Client: What surface does the binder cover on this target, an amidohydrolase from Odoribacteraceae?

Consultant: Mostly a loop and a nearby strand, where the minibinder's first two strands make backbone hydrogen bonds and pack their side chains. Nothing here has been made or measured; all structures and outcomes are computed.

Client: Here is the target: MSLRKIAANYIFVPGYPLVKNGYVVLENGRIADVVDTGGVIQEIQGLEFYGGMLVTDMLLTMKIKLPPEGELIPFLEEIYTRFHSVPQGIALLKGADLPRLAFRPGTCLERLL

And the starting binder: GEEEELFPVLLMFKAGSKKRESSLKFHGENGETLVLKVKPYEDKDGKYKADVTIKVENADKRTVREEDTTVEYDKENNQLTVHITIRIRSLQ

Backbone model:
């Protein structure tokens, strides 16, 4: 059994509301929980901290193309409607305009190992 | 650019503990690796404060700094709460 806790600036994964500065619990590579820590990063043993937004890794698996501009959340919500029954891991969305929650031309995805 | 990353950190310590150092590792979007070390202490006037050190690797063209550090003492639980904001942003 593999357990990881990964924190980021934002978390937006299927089945959970948008969380700022929380963390995701992964069990055997799959999302098991999203923890809202009140908008702050807390010291928890084994917690990994990343700048960016945690999203589903199915975006990589399905080779979804990211737009060069536009709002992150409406885009992700539309995509997540398509994937609502699949067990999912996480990826890190990097290079977005996080204060505005918007895409930039250089926005990309990285699967977290 | 205008990009920035904020890590609002909350650490809790038992007041008076001699083993009062926390060390946290952060990964910035551009490959920065940050190690935050926090050591609470009591000054000569009996006020709780914190020494904060950030060591940074691979901070190409971006600055890293600690901001807005505060220390609050919760007498009911004999606990210190240290709030720190780490900011990574482009040089412009």
């Amino acid at each position: 059994m593999s357990l990881r806790k990964i924190a980021a600036n934002y978390i937006f994964v299927p089945g959970y509301p948008l969380v700022k500065n929380g963390y995701v619990v992964l069990e055997n590579g799959r999302i098991a929980d999203v923890v809202d820590t009140g908008g702050v990063i807390q010291e928890i043993q084994g917690l990994e901290f990343y700048g960016g937004m945690l999203v589903t890794d199915m975006l990589l698996t399905m080779k979804i193309k990211l737009p060069p501009e536009g709002e992150l959340i409406p885009f992700l919500e539309e995509i997540y409607t398509r994937f609502h029954s699949v067990p999912q891991g996480i990826a890190l969305l990097k290079g977005a305009d996080l204060p505005r929650l918007a895409f930039r031309p250089g926005t990309c995805l990285e699967r977290l190992l | 650019g205008e990009e920035e990353e904020l890590f609002p950190v909350l650490l809790m310590f038992k007041a008076g503990s001699k083993k009062r150092e926390s060390s946290l590792k952060f990964h910035g979007e551009n490959g920065e690796t940050l190690v935050l070390k926090v050591k609470p202490y009591e000054d000569k006037d009996g006020k709780y404060k914190a020494d904060v050190t950030i060591k940074v690797e691979n901070a190409d063209k971006r600055t890293v700094r600690e901001e807005d550090t505060t220390v609050e003492y919760d007498k009911e639980n004999n606990q210190l709460t240290v709030h720190i904001t780490i900011r990574i942003r482009s040089l412009q």

What does Leu10→Ile/Lys25→Arg/Thr53→Ser do to the binder?

Consultant: Leu10 packs against target Val40 and Gln42 and pairs backbones with Ile41. Lys25 grazes target Phe49, and Thr53 has no steady contact. Predicted affinity falls sharply. No reliable pose emerges, so these conservative mutations cannot be judged individually.

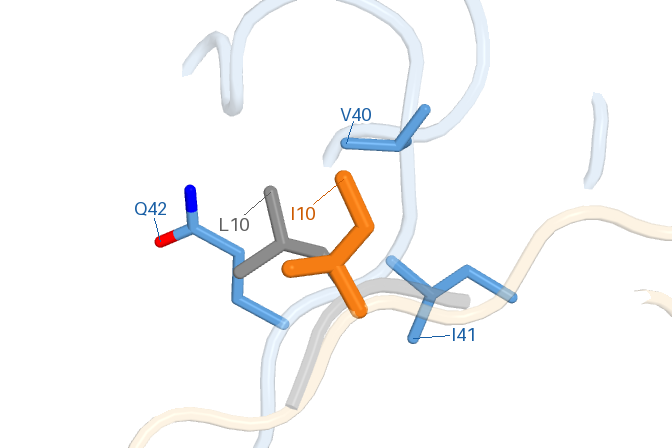
Leu10→Ile beside target Val40, Ile41 and Gln42, with the old side chain gray, the new one orange and target residues blue. Here and below, any dashes link polar atoms that lie close in one sampled model; a bond that most other predictions lack is treated as absent in the text.

Client: And Leu11→Phe?

Consultant: Leu11, in the first strand, rests on target Glu43. The mutant is a far better predicted binder and becomes the best design so far. Phe11 lies against the same glutamate, perhaps covering it more broadly with its ring. Binder Leu24 gains target Leu47, and binder Glu29 hydrogen-bonds to target Gly95's backbone, although contacts with target Asn9 and Asn21 and binder Ser22's bond to Glu43 disappear.

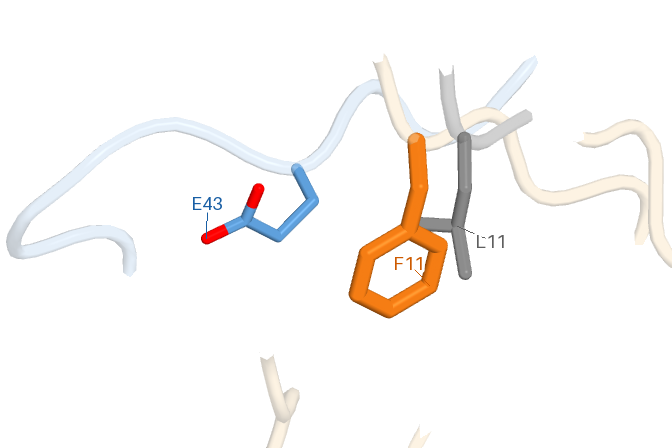
Leu11→Phe beside target Glu43.

Client: What about Phe7→Leu/Met12→Lys?

Consultant: Phe7 sits against target Ile41 and Phe49, while Met12 brushes Gln42. Predicted binding is stronger, and both mutations are kept. Leu7 retains Ile41, and Lys12 remains marginal. The contacts don't explain the gain, but position 7 apparently needs no aromatic ring.

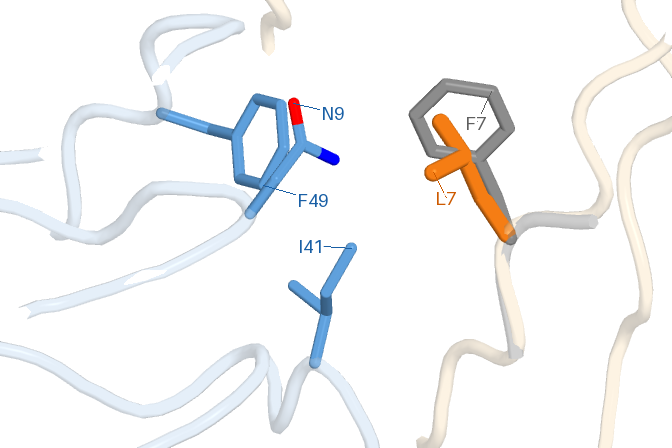
Phe7→Leu with target Asn9, Ile41 and Phe49.

Client: How does Val35→Ile/Lys37→Tyr/Asn77→Arg fare?

Consultant: These third-strand and loop positions have no steady target contact. Predicted affinity is about level, and the mutations are dropped. The replacements don't engage the target either.

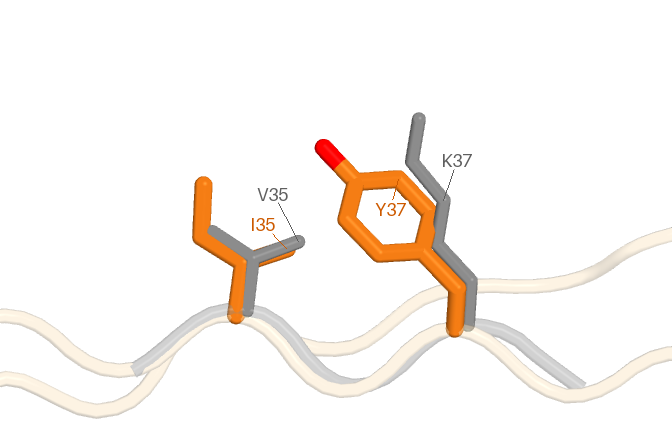
Val35→Ile/Lys37→Tyr, with no target residue close enough to show.

Client: And Pro8→Gly/Lys12→Arg/Leu24→Arg?

Consultant: Pro8 packs on target Val40 and pairs backbones with Ile41, Lys12 skims Gln42, and Leu24 lies against Glu43 and Leu47. This is a much poorer predicted binder, with no dependable pose. Glycine may loosen the first strand, or arginine may suit Leu24's partly nonpolar site badly.

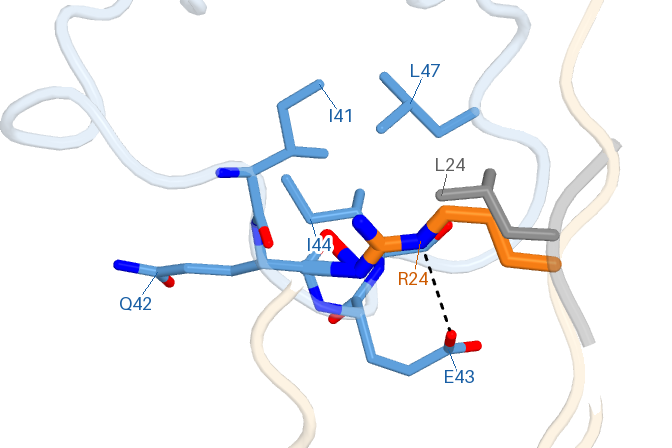
Leu24→Arg near target Ile41, Gln42, Glu43 and Leu47.

Client: What happens with Val9→Ala/Leu10→Met/Lys12→Arg?

Consultant: Val9 packs on target Ile41. Leu10 covers Val40 and Gln42, its backbone bonded to Ile41 and Glu43, and Lys12 grazes Gln42. Predicted binding is far weaker. Ala9 hardly reaches the target, Met10 loses Val40, Arg12 stays peripheral, and binder Glu29 releases target Gly95. The backbone pairing survives, so thinner packing may be responsible.

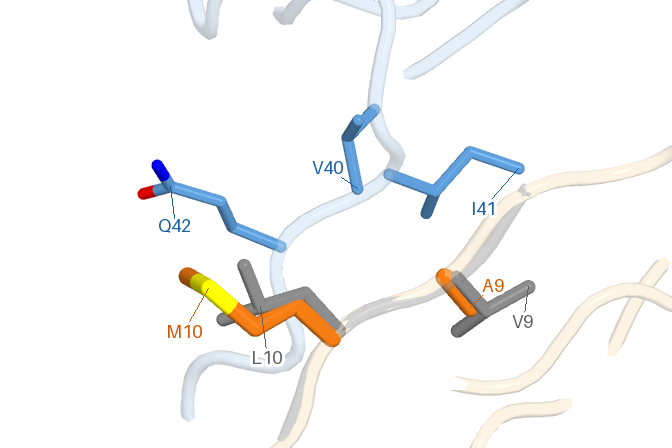
Val9→Ala/Leu10→Met against target Val40, Ile41 and Gln42.

Client: And Val9→Phe/Leu10→Gln/Lys12→Gln at those same positions?

Consultant: The original residues again face target Val40 through Glu43. Predicted affinity drops steeply. Phe9 still touches Ile41, but Gln10 loses its packing on Gln42 and Gln12 has no steady partner. Binder Ser22 regains its bond to Glu43, while Leu24 and Glu29 lose target Leu47 and Lys94, respectively. This stretch may need closely fitting aliphatic side chains, though no mutation is isolated.

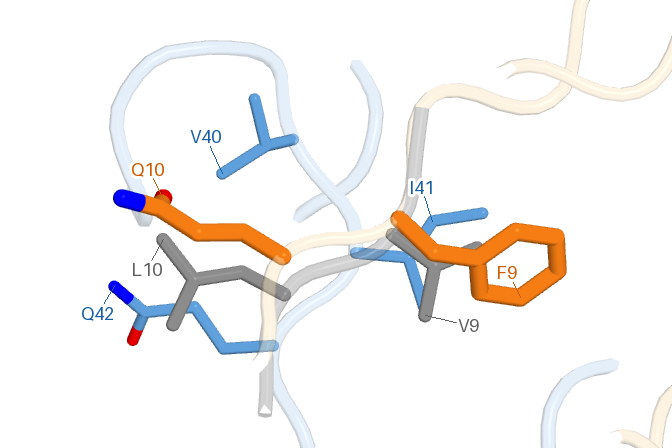
Val9→Phe/Leu10→Gln against target Val40, Ile41 and Gln42.

Client: What about Lys37→Tyr alone?

Consultant: Lys37 has no steady hold on the target. Predicted binding is essentially unchanged, so lysine stays. Tyrosine finds no partner either, suggesting this position matters little to the interface.

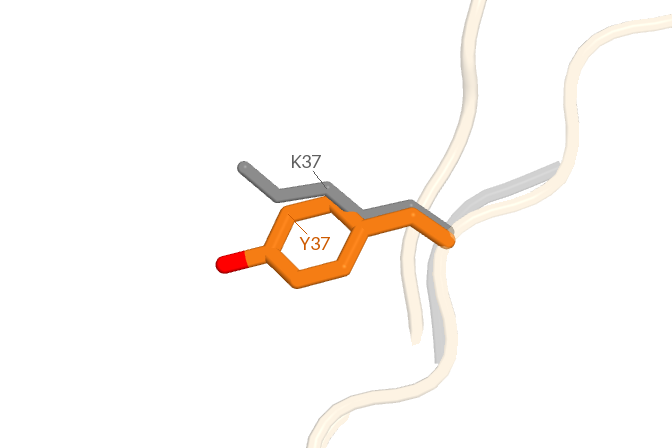
Lys37→Tyr, with no target residue within range.

Client: How about Leu6→Thr/Gly28→Leu/Thr81→Asn?

Consultant: None of these, in strands one, two and six, touches the target consistently. Predicted affinity rises, making this the best design so far. Leu28 just reaches target Gly51, and the other two remain unengaged. Binder Ser22 bonds to target Glu43, while Glu29 loses a backbone bond to target Lys94. These small shifts offer no clear explanation.

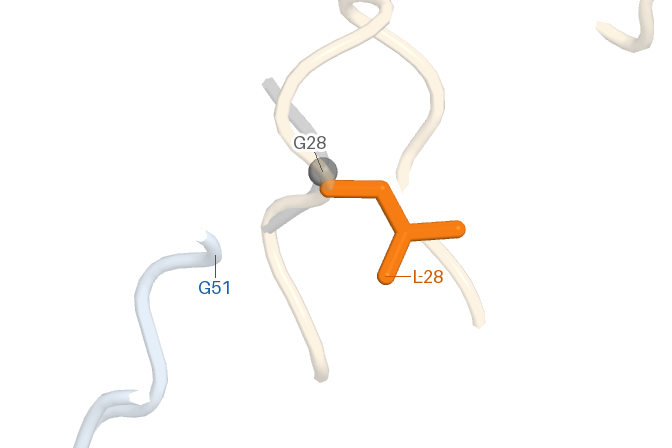
Gly28→Leu beside target Gly51.

Client: And Lys12→Pro/Ser22→Arg/Thr70→Val?

Consultant: Lys12 brushes target Gln42, Ser22 hydrogen-bonds to Glu43, and Thr70 has no regular partner. The mutant is a comparable predicted binder and is set aside. Arg22 packs on Glu43, forms a salt bridge with it and bonds to its backbone. Pro12 only grazes the loop, and Val70 stays clear. The charge pair may add little, or another mutation may offset it.

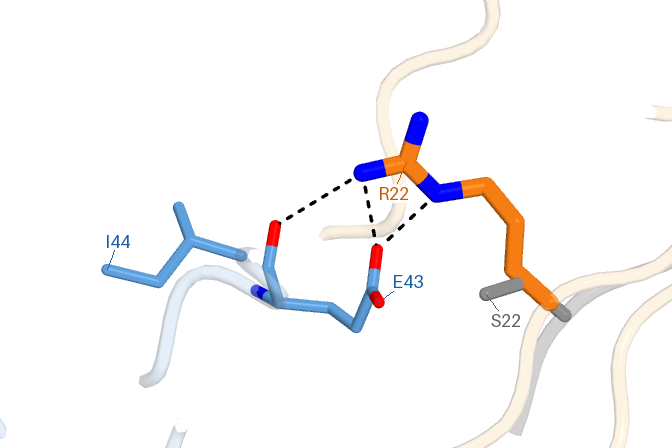
Ser22→Arg near target Glu43 and Ile44.

Client: What does Glu3→Met/Leu10→Ser/Phe26→Trp do?

Consultant: Glu3 forms a salt bridge with target Arg104. Leu10 packs on Gln42 alongside its backbone bonds, and Phe26 spans Ile41 and Phe49. Predicted binding is weaker. Met3 cannot form the bridge, Ser10 keeps only the backbone bonds, and Trp26 loses Ile41. Binder Leu24 also leaves target Glu43, though Lys12 gains a bond to Gln42. Any of those losses could contribute.

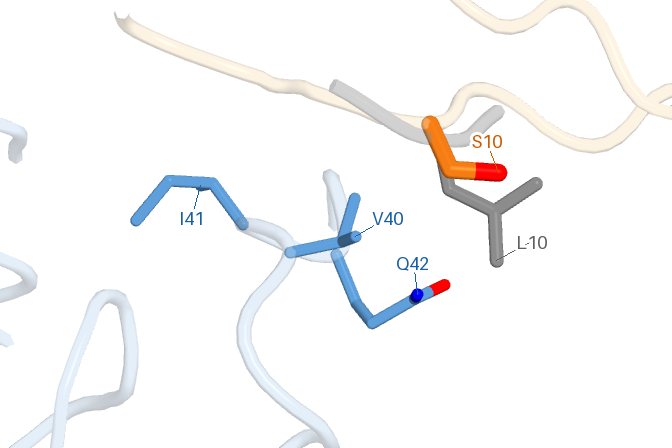
Leu10→Ser beside target Val40, Ile41 and Gln42.

Client: And Phe26→Gln by itself?

Consultant: The second-strand ring lies against target Ile41 and Phe49. Predicted affinity falls a long way. Gln26 still touches both and hydrogen-bonds to target Asn21, but the interface rearranges. Despite some new contacts, binder His27 loses its backbone pairing with Phe49, Leu24 leaves target Leu47, and Glu3's salt bridge breaks. A polar amide probably cannot replace the ring on this hydrophobic patch.

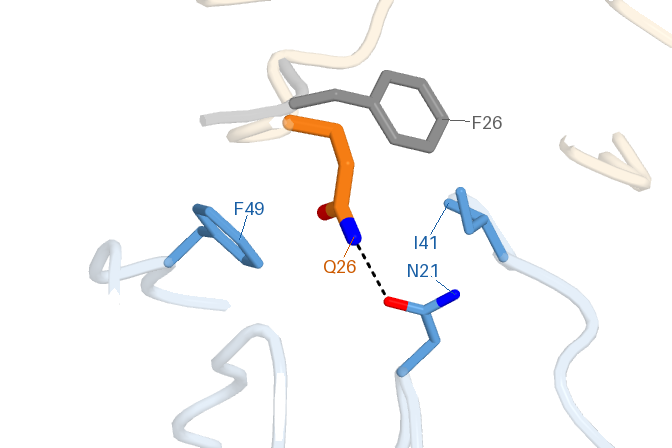
Phe26→Gln with target Asn21, Ile41 and Phe49, the earlier binder overlaid on the new pose.

Client: What about Glu5→His/Leu28→Ile?

Consultant: Glu5 and Leu28 only skim target Asn9 and Gly51, respectively. Predicted binding holds about steady, and neither mutation is kept. Both light contacts vanish, so they probably contribute little.

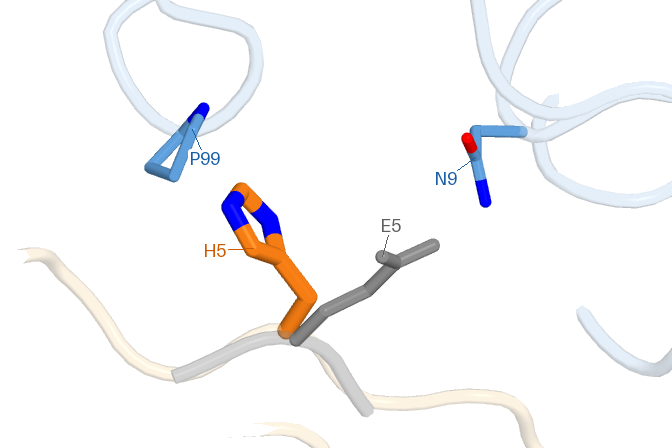
Glu5→His near target Asn9 and Pro99.

Client: And Leu7→Met/Lys12→Ala?

Consultant: In the best design so far, Leu7 meets target Ile41 and Phe49, and Lys12 grazes Gln42. Predicted affinity scarcely moves, so that design stands. Met7 keeps both contacts, while Ala12 has none. Position 7 seems to accept several hydrophobic shapes.

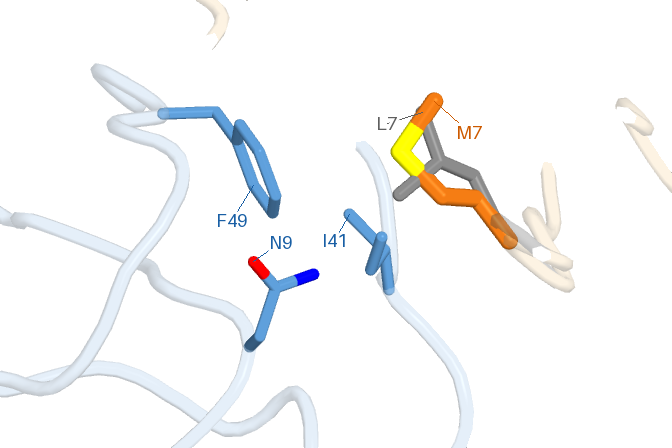
Leu7→Met with target Asn9, Ile41 and Phe49.

Client: How does Leu7→Lys/Phe26→His/His27→Phe fare?

Consultant: Leu7 and Phe26 share target Ile41 and Phe49. His27 packs on Tyr50 and pairs backbones with Phe49 and Gly51. The result is a far poorer predicted binder, without a trustworthy pose. Putting two polar residues on the hydrophobic patch is a plausible cause, though Phe27 may contribute.

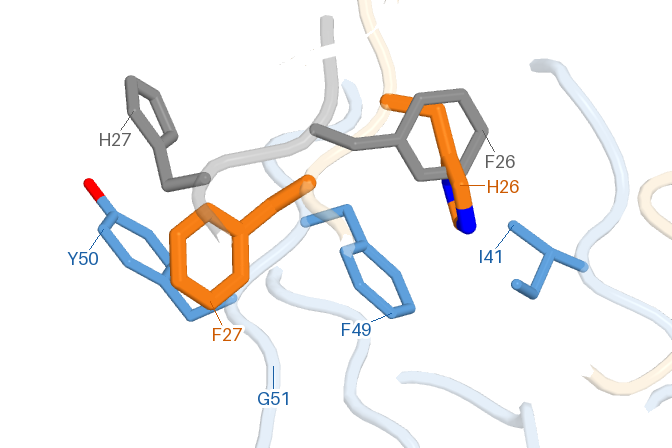
Phe26→His/His27→Phe overlaid on the earlier design's pose, near target Ile41, Phe49, Tyr50 and Gly51.

Client: And Leu10→Ile/Ser22→Arg/Val64→Ser?

Consultant: Leu10 packs on target Gln42 and pairs backbones with Ile41 and Glu43. Ser22 hydrogen-bonds to Glu43, and Val64 has no steady contact. Predicted binding strengthens, and all three are kept. Ile10 adds Val40, Arg22 forms a salt bridge with Glu43, and binder Lys12 settles against Gln42; Ser64 stays unengaged. Fuller packing and charge pairing may help together. Ile10 and Arg22 each appeared earlier in mutants that brought no gain, so context seems to matter.

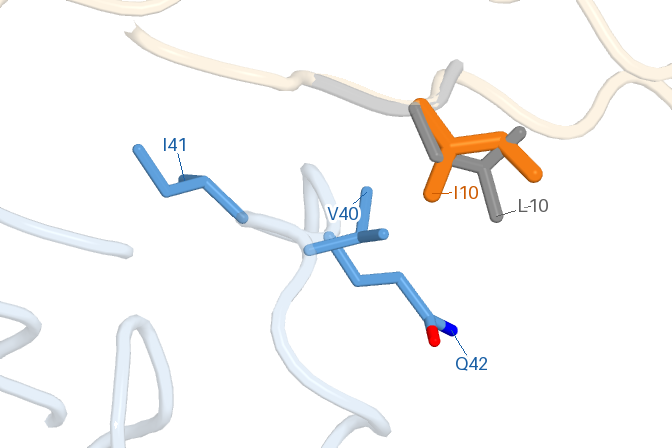
Leu10→Ile against target Val40, Ile41 and Gln42.

Client: Which design is best overall?

Consultant: That one, a far better predicted binder than the start, with a confidently modelled interface: GEEEETLPVIFKFKAGSKKRERSLKFHLENGETLVLKVKPYEDKDGKYKADVTIKVENADKRTSREEDTTVEYDKENNQLNVHITIRIRSLQ

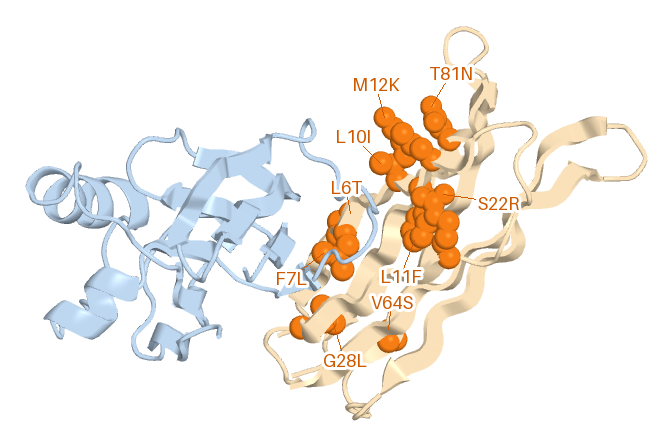
The final complex, with the target pale blue, the binder pale orange and side chains that differ from the start as orange spheres.

Client: So what does this target want from a binder?

Consultant: The predictions favor backbone pairing at two sites: binder positions 8 and 10 with target Ile41 and Glu43, and binder His27 with target Phe49 and Gly51. The target's Ile41–Phe49 patch prefers phenylalanine at binder position 26 and a hydrophobic residue such as leucine or methionine at 7. Along the target loop, the favored binder residues are Pro8, Val9, isoleucine or leucine at 10, Leu24 and especially Phe11.

Binder Glu3 and Arg22 complement target Arg104 and Glu43, though neither salt bridge's value is isolated. Binder positions 12 and 37 appear tolerant. The predictions argue against glutamine at 26 and, less certainly because those mutations came in groups, against polar residues at 7 and 10, arginine at 24, glycine at 8, or resizing Val9.